Student: The target is a DUF3630 domain-containing protein: MEIQISETSDWQLFAAIAETLEHGLNGEWAVKADGLDQRYWDLLVEGQTLTLHLEHYLGISLLMPGQGESLEGLSDLGLRAYRLVVPFVR
The starting antibody Fv is: VH: QVQLVQSGAEVKKPGASVKVSCKASGYTFTKQMMHWVRQAPGQGLEWMGYIFAKYGITKYNEKFKGKATMTSDTSASTAYMELSSLRSDDTAVYYCARMNLTSLALDYWGQGTTVTVSS VL: DIVMTQSPSTLSASVGDRVTITCKASQSILDFLAWYQQKPGKAPKLLISDASTLASGVPSRFSGSGSGTEFTLTISSLQPDDFATYFCQQLAELPYTFGQGTKLEIK

In silico complex, binder last:
Amino acid sequence: MEIQISETSDWQLFAAIAETLEHGLNGEWAVKADGLDQRYWDLLVEGQTLTLHLEHYLGISLLMPGQGESLEGLSDLGLRAYRLVVPFVR
Amino acid sequence: QVQLVQSGAEVKKPGASVKVSCKASGYTFTKQMMHWVRQAPGQGLEWMGYIFAKYGITKYNEKFKGKATMTSDTSASTAYMELSSLRSDDTAVYYCARMNLTSLALDYWGQGTTVTVSS
Amino acid sequence: DIVMTQSPSTLSASVGDRVTITCKASQSILDFLAWYQQKPGKAPKLLISDASTLASGVPSRFSGSGSGTEFTLTISSLQPDDFATYFCQQLAELPYTFGQGTKLEIK
């Protein structure tokens, strides 16, 4: 499931969200893939991967494991991650 | 032990400004968000906004945009909130409160700063 | 903005009573709700996070339940220290709105 956090592609905002997820979930960054206009960072938490990505024209989103169209369909990890990014949602 | 110590009470005239401070200790100031909450006399609690000091990120309740400005000094582990163009209905107790990023609740509060605006 | 409505506004009870305070949200907030206790002249104190998780140092006579739009705070046997004003706060979306409060008074 993917959640758009912001339509802005601000690196400082991305870094804040990344640090919040890392500390709040006690996760470990397994991959940090940076390009000219994109960022894709994989956070490993409890054997699962969350991907935080920034795309210049689309902004910042969080990809969580599982499938669904609503917050009620999120796993426990997904709900914990969602709560941590709420302060940044625009 | 986490502690938030706020600046003392202020008495101001309409049109003035006030800057309230909130000094944090007992945790890493830059790793948590600092929120501001107001309580008018005899009234409930009102969320004003937050600052995430490390990144300079602020979010305001729309009601307080243009009224409140939240800043910080990370070297002093201190958050600030400035209120501009004070009116009598800005009279309230103003609290700083830490948001715990694990529970996402306001787990430690300052003692409050009373701001009184009177002519 | 999400409106949080508490009931009752004032509750009179005796030491030893079981009391329940409710908080209703104007839209689903899942379990993203906190409860606070405030005594006169003091800052609020966190009691419960995530609708039902007891904060550190809070007595086990306090409990929270609910999800979606309706939440309850229960005190199983009132103690003298429990007479205070109680607030709920939704933490599902900005701005993080509070309920108007419930004042718990000694009968």
């Amino acid at each position: 499931m993917e959640i758009q956090i912001s339509e802005t592609s601000d690196w400082q905002l991305f870094a804040a969200i990344a640090e919040t997820l890392e500390h709040g979930l006690n996760g470990e960054w397994a991959v940090k893939a940076d390009g000219l206009d994109q960022r894709y960072w994989d956070l490993l938490v409890e054997g699962q991967t969350l991907t935080l990505h920034l795309e210049h024209y689309l902004g910042i989103s969080l990809l969580m494991p599982g499938q669904g169209e609503s917050l009620e369909g999120l796993s426990d990890l997904g709900l914990r991650a969602y709560r941590l990014v709420v302060p940044f949602v625009r | 032990q986490v502690q938030l110590v706020q600046s003392g009470a202020e008495v101001k005239k309409p049109g003035a400004s006030v800057k309230v401070s909130c000094k944090a200790s007992g945790y890493t100031f830059t790793k948590q968000m600092m929120h501001w909450v107001r309580q008018a006399p005899g009234q409930g609690l009102e969320w004003m906004g937050y600052i995430f000091a490390k990144y300079g990120i602020t979010k305001y309740n729309e009601k307080f945009k243009g009224k409140a400005t939240m800043t910080s000094d990370t070297s002093a582990s201190t958050a600030y909130m400035e209120l501009s163009s004070l009116r009598s209905d800005d009279t309230a107790v103003y609290y700083c409160a830490r948001m715990n990023l694990t529970s996402l609740a306001l787990d430690y509060w300052g003692q409050g700063t009373t701001v009184t605006v009177s002519s | 903005d999400i409106v949080m409505t508490q009931s009752p506004s004032t509750l009179s009870a005796s030491v030893g009573d079981r009391v329940t305070i409710t908080c209703k949200a104007s839209q689903s907030i899942l379990d993203f709700l906190a409860w606070y206790q405030q005594k006169p002249g003091k800052a609020p104190k966190l009691l419960i996070s995530d609708a039902s998780t007891l904060a550190s140092g809070v007595p086990s006579r306090f409990s929270g339940s609910g999800s979606g739009t309706e939440f309850t705070l229960t005190i199983s046997s009132l103690q003298p220290d429990d007479f205070a004003t109680y607030f709920c706060q939704q933490l599902a979306e900005l701005p993080y709105t509070f309920g108007q409060g419930t004042k718990l008074e000694i009968k």

Tutor: All structures and binding effects here are predicted, not measured.

Student: Numbering each chain sequentially, heavy-chain Leu104 rests against target Arg83 and Leu84. Is the L104M variant worse at binding than the starting design?

Tutor: No, it is predicted to be better, and becomes the incumbent. Methionine keeps both contacts and adds target Pro87, probably through its longer, flexible reach. The backbone of heavy-chain Thr102 also gains a hydrogen bond to target Arg83.

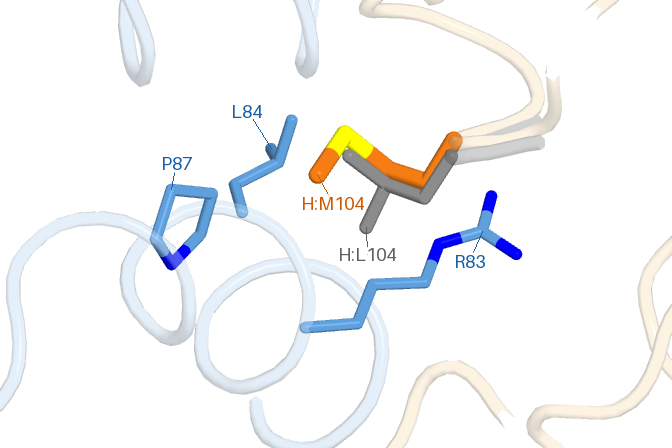
Heavy-chain L104M, with the old side chain gray, the new one orange, and target Arg83, Leu84 and Pro87 blue. Each close-up shows one of several predicted models, with close polar atoms joined by dashes; the description keeps to bonds found in a majority of the models.

Student: Heavy-chain Met33 contacts target Pro87 and Phe88. Is M33V likely to strengthen binding?

Tutor: No, it is predicted to weaken it greatly. Both contacts disappear, as does the heavy-chain Thr102 hydrogen bond. Valine seems too short to reach this hydrophobic patch.

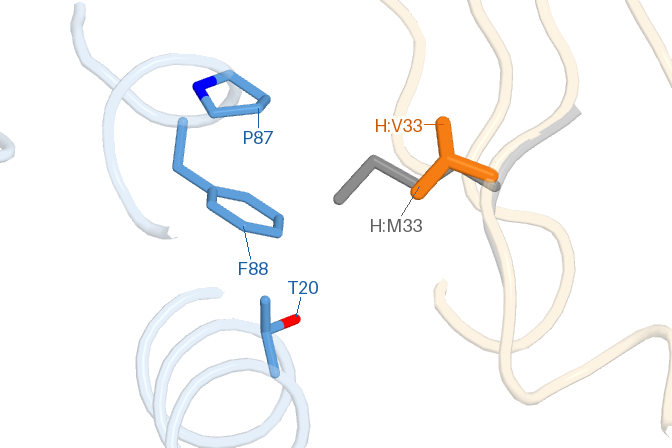
Heavy-chain M33V beside target Thr20, Pro87 and Phe88.

Student: Heavy-chain Lys31 lies against target His23. Does K31R give the target a stronger partner than the incumbent?

Tutor: No, an equivalent one by prediction, so lysine stays. Arginine trades that contact for a salt bridge with target Glu19, apparently an even exchange.

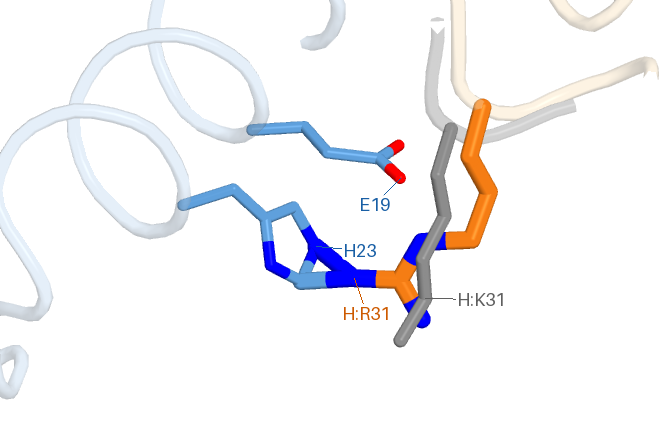
Heavy-chain K31R beside target Glu19 and His23.

Student: Consider heavy-chain M33R/Y55F/M104G with light-chain L94G. Both methionines and the leucine touch target Pro87, while the tyrosine hydrogen-bonds to target Ala15 and Glu19. Is this design a tighter or looser binder?

Tutor: Looser, as modelled. Arginine and phenylalanine preserve the packing, but the tyrosine's hydrogen bonds vanish and neither glycine holds a contact. These losses may outweigh a new salt bridge from light-chain Asp31 to target Arg83.

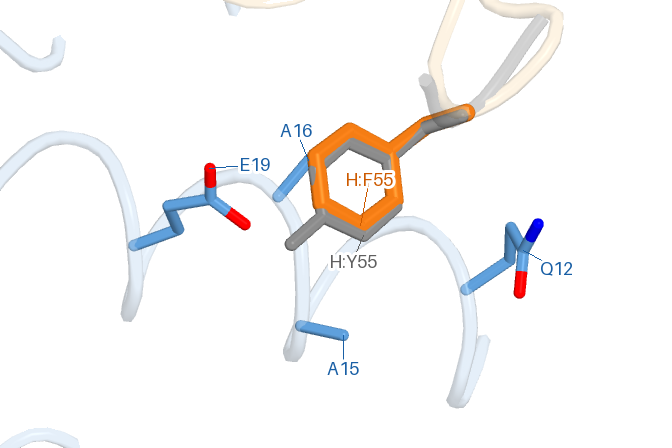
Heavy-chain Y55F beside target Gln12, Ala15, Ala16 and Glu19.

Student: Heavy-chain Phe52 meets target Ala16 and Phe88, and heavy-chain Leu101 meets target Thr20 and His23. Would heavy-chain F52W/L101R/A105S with light-chain A92N, also replacing two scarcely engaged alanines, be a gain or a loss?

Tutor: A predicted loss. Tryptophan keeps its partners, arginine pairs with target Glu19, serine stays unengaged, and asparagine makes a backbone hydrogen bond with target Tyr82. Contacts lost at heavy-chain Lys31 and Thr102 may contribute, but no single mutation can be blamed.

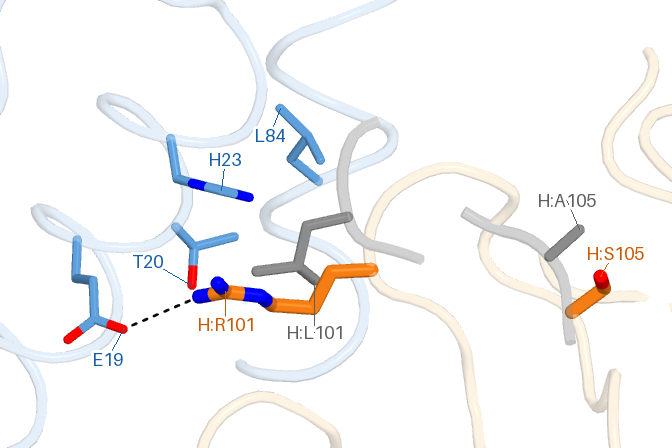
Heavy-chain L101R/A105S with target Glu19, Thr20, His23 and Leu84.

Student: Heavy-chain Tyr55 bonds to target Ala15 and Glu19, and heavy-chain Ser103 grazes target Arg83. Light-chain Leu30 and Leu94 touch target Leu71 and Pro87, respectively. Does heavy-chain Y55M/S103D with light-chain L30V/L94D weaken or strengthen the grip?

Tutor: It is predicted to weaken it sharply. No reliable binding arrangement emerges, so new contacts are unknown. Losing tyrosine's bonds and placing a charge beside proline are plausible costs.

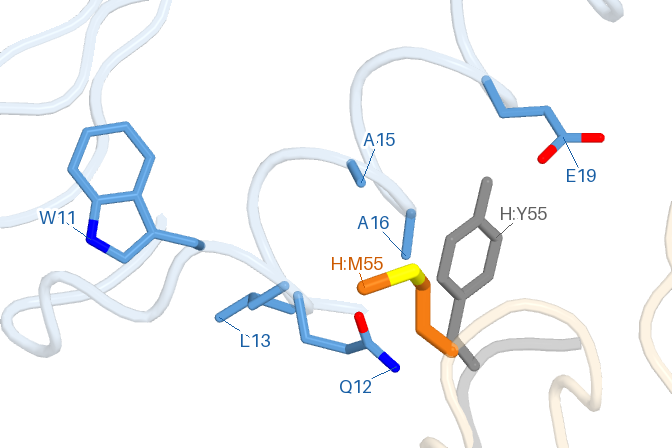
Heavy-chain Y55M overlaid on the incumbent's pose, near target Gln12, Ala15, Ala16 and Glu19.

Student: Heavy-chain Gln32 only brushes target His23. Is Q32H worse at binding than the incumbent?

Tutor: No, it is predicted to be better, and is carried forward. Histidine makes no lasting contact; heavy-chain Thr102 gains target Gly24 while heavy-chain Leu101 leaves target Thr20. These shifts do not clearly explain the improvement.

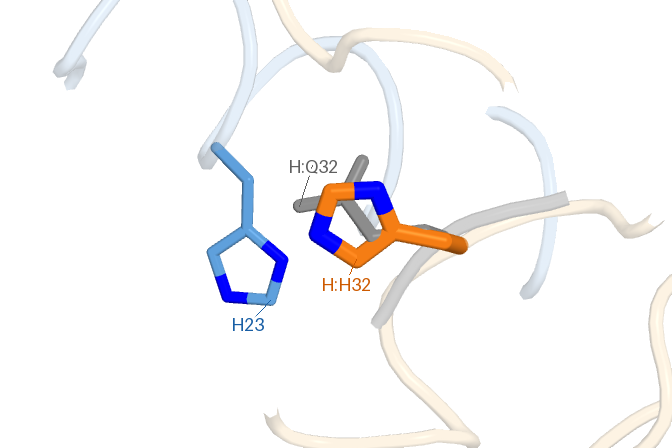
Heavy-chain Q32H with target His23.

Student: Next is heavy-chain Y55L/I57R/S103D with light-chain L30G. On the target, the tyrosine contacts Ala15, Ala16 and Glu19, the isoleucine Leu13 and Phe88, the serine faintly Arg83, and the leucine Leu71. Is this likely to strengthen binding?

Tutor: No, predicted binding is far weaker, and the antibody cannot be placed with confidence. Removing packing surface while bringing charge to a hydrophobic patch may be responsible.

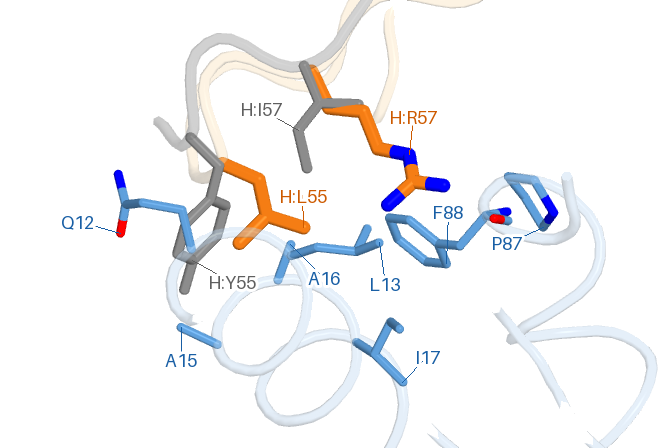
Heavy-chain Y55L/I57R overlaid on the incumbent's pose, near target Leu13, Ala15, Ala16 and Phe88.

Student: Heavy-chain Phe52 still touches target Ala16 and Phe88. Does F52W alone make a stronger partner?

Tutor: No, a weaker one by prediction. Tryptophan adds target Thr20, but heavy-chain Lys31 and Thr102 lose target His23 and Gly24. The larger ring may shift neighboring loops in this design.

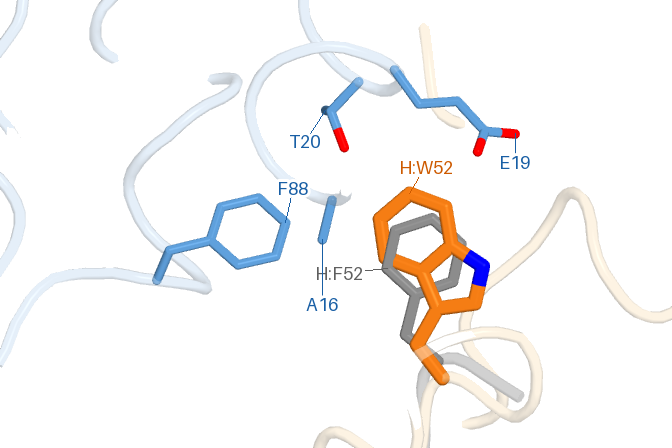
Heavy-chain F52W beside target Ala16, Glu19, Thr20 and Phe88.

Student: Take heavy-chain Y50N/I57L/L101V with light-chain L94W. The tyrosine bonds to target Pro87's backbone, the isoleucine touches target Leu13 and Phe88, the heavy-chain leucine is scarcely engaged, and the light-chain leucine meets Pro87. Tighter or looser?

Tutor: Neither; predicted affinity roughly matches the incumbent, which stays. Asparagine and tryptophan give up target Pro87, and the new leucine keeps only Phe88. Gains may compensate: valine meets target His23, heavy-chain Lys59 bonds to target Val89, and light-chain Leu30 adds target Leu79 and Tyr82.

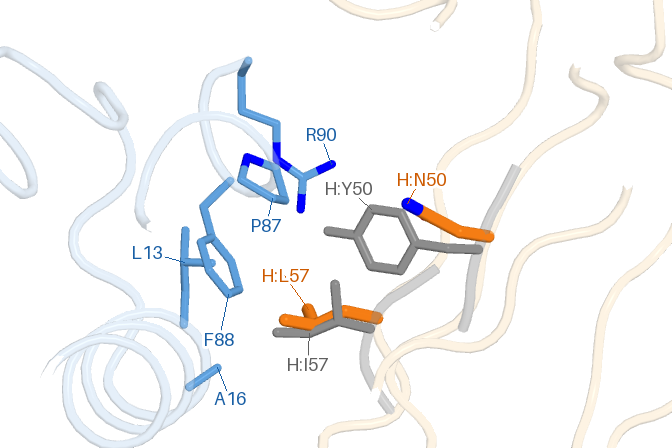
Heavy-chain Y50N/I57L with target Leu13, Pro87 and Phe88.

Student: Light-chain Leu94 sits against target Pro87. Would L94I be a gain or a loss?

Tutor: A computed loss. Isoleucine still touches Pro87, while heavy-chain contacts are both gained and lost. Branching nearer the backbone may alter the fit, but the contacts leave the cause unclear.

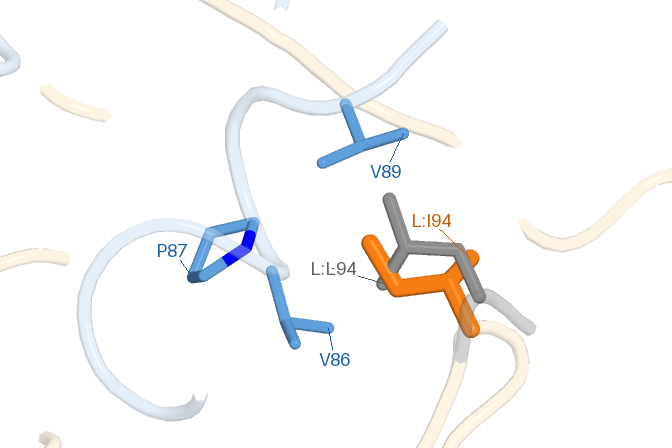
Light-chain L94I beside target Val86, Pro87 and Val89.

Student: Light-chain Ala92 skims target Tyr82 and Val86. Does A92W weaken or strengthen the grip?

Tutor: It weakens the predicted grip. Tryptophan reaches target Leu71 and Tyr82, but light-chain Leu30 loses Leu71 and heavy-chain contacts rearrange. The bulky ring may be displacing a useful neighbor.

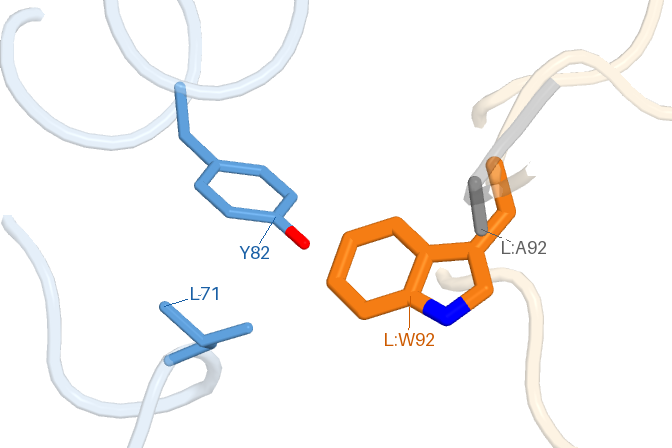
Light-chain A92W beside target Leu71 and Tyr82.

Student: Now heavy-chain K59V/L101R with light-chain A92M/Y96W. The tyrosine rests on target Val86; the other three make only glancing contacts. Is this design worse at binding than the incumbent?

Tutor: No, it is predicted to be better, and takes over. Arginine forms a salt bridge with target Glu19 and a hydrogen bond to target His23. Tryptophan and heavy-chain Met99 meet target Pro87, and light-chain Ser28 bonds to target Glu72, while the new valine and methionine remain marginal. Charge pairing and covering the proline plausibly help, though neither is isolated, and L101R also appears in an earlier losing design.

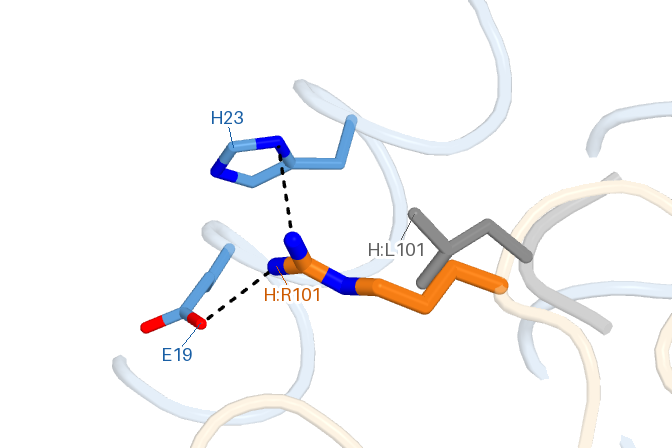
Heavy-chain L101R beside target Glu19 and His23.

Student: Heavy-chain Phe52 contacts target Ala16 and Phe88. Light-chain Ala55 is unengaged, Met92 marginal, and Trp96 against target Pro87. Is heavy-chain F52W with light-chain A55Q/M92V/W96Y likely to strengthen binding?

Tutor: No, it is predicted to be about neutral, so the incumbent stays. The new tryptophan adds target Glu19, tyrosine returns to target Val86, and heavy-chain Met99 loses target Pro87. Glutamine and valine make little or no contact. Gains and losses may cancel.

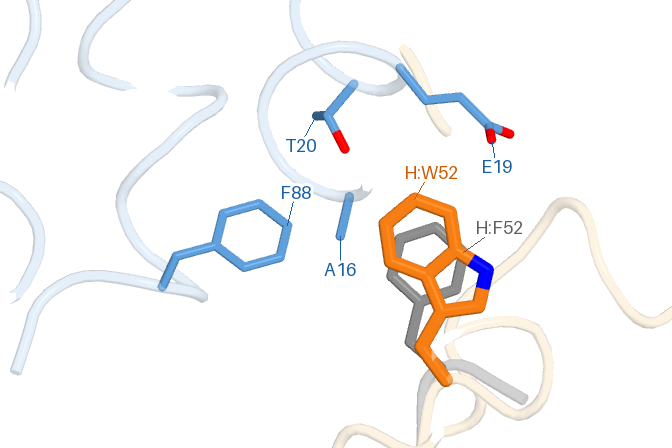
Heavy-chain F52W with target Ala16, Glu19, Thr20 and Phe88.

Student: Consider heavy-chain Y50E/K54E/S103K with light-chain S28K. In order, the old residues hydrogen-bond to target Pro87, pair with target Glu19, graze target Arg83, and hydrogen-bond to target Glu72. Does the grip weaken or strengthen?

Tutor: It is predicted to weaken greatly. Both hydrogen bonds vanish, heavy-chain Glu54 faces the negative target Glu19, and heavy-chain Lys103 lies near the positive target Arg83. Repulsion probably contributes, alongside lost heavy-chain packing around target Pro87.

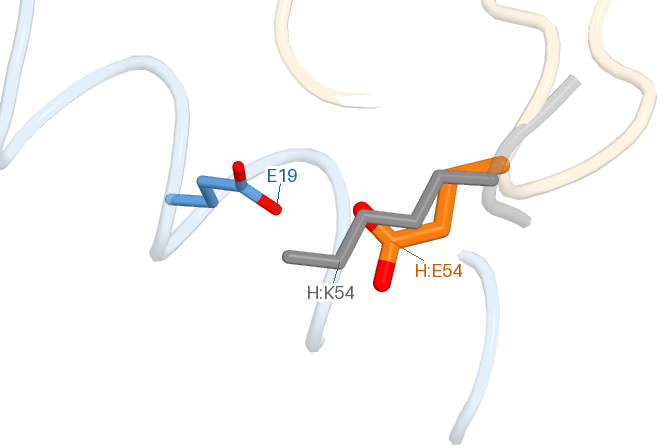
Heavy-chain K54E beside target Glu19.

Student: Which design is best overall?

Tutor: Heavy-chain Q32H/K59V/L101R/L104M with light-chain A92M/Y96W, which has a confidently modelled interface and is predicted to bind far better than the start: VH: QVQLVQSGAEVKKPGASVKVSCKASGYTFTKHMMHWVRQAPGQGLEWMGYIFAKYGITVYNEKFKGKATMTSDTSASTAYMELSSLRSDDTAVYYCARMNRTSMALDYWGQGTTVTVSS VL: DIVMTQSPSTLSASVGDRVTITCKASQSILDFLAWYQQKPGKAPKLLISDASTLASGVPSRFSGSGSGTEFTLTISSLQPDDFATYFCQQLMELPWTFGQGTKLEIK

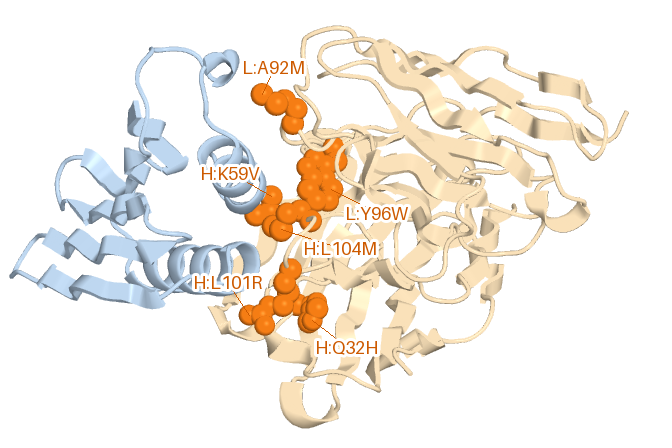
The final complex, with the target pale blue, the binder pale orange, and side chains differing from the start as orange spheres.

Student: What does this target want from a binder?

Tutor: The predictions favor hydrophobic cover over target Pro87 and Phe88. Single mutations support heavy-chain Met33, Met104 and Phe52 and light-chain Leu94; light-chain Trp96 has support only in combination. Heavy-chain His32 is also favored, for unclear reasons.

Around target Glu19, they favor positive charges and hydrogen-bond donors, supplied by heavy-chain Lys54, Arg101 and Tyr55, though that evidence comes from grouped mutations. Light-chain Phe32 and Asp50, never varied, offer target Arg83 an aromatic face and an opposite charge.

The predictions argue against valine at heavy-chain 33, isoleucine at light-chain 94, and tryptophan introduced alone at heavy-chain 52 or light-chain 92. More tentatively, avoid replacing heavy-chain Tyr55 or setting negative charge against target Glu19.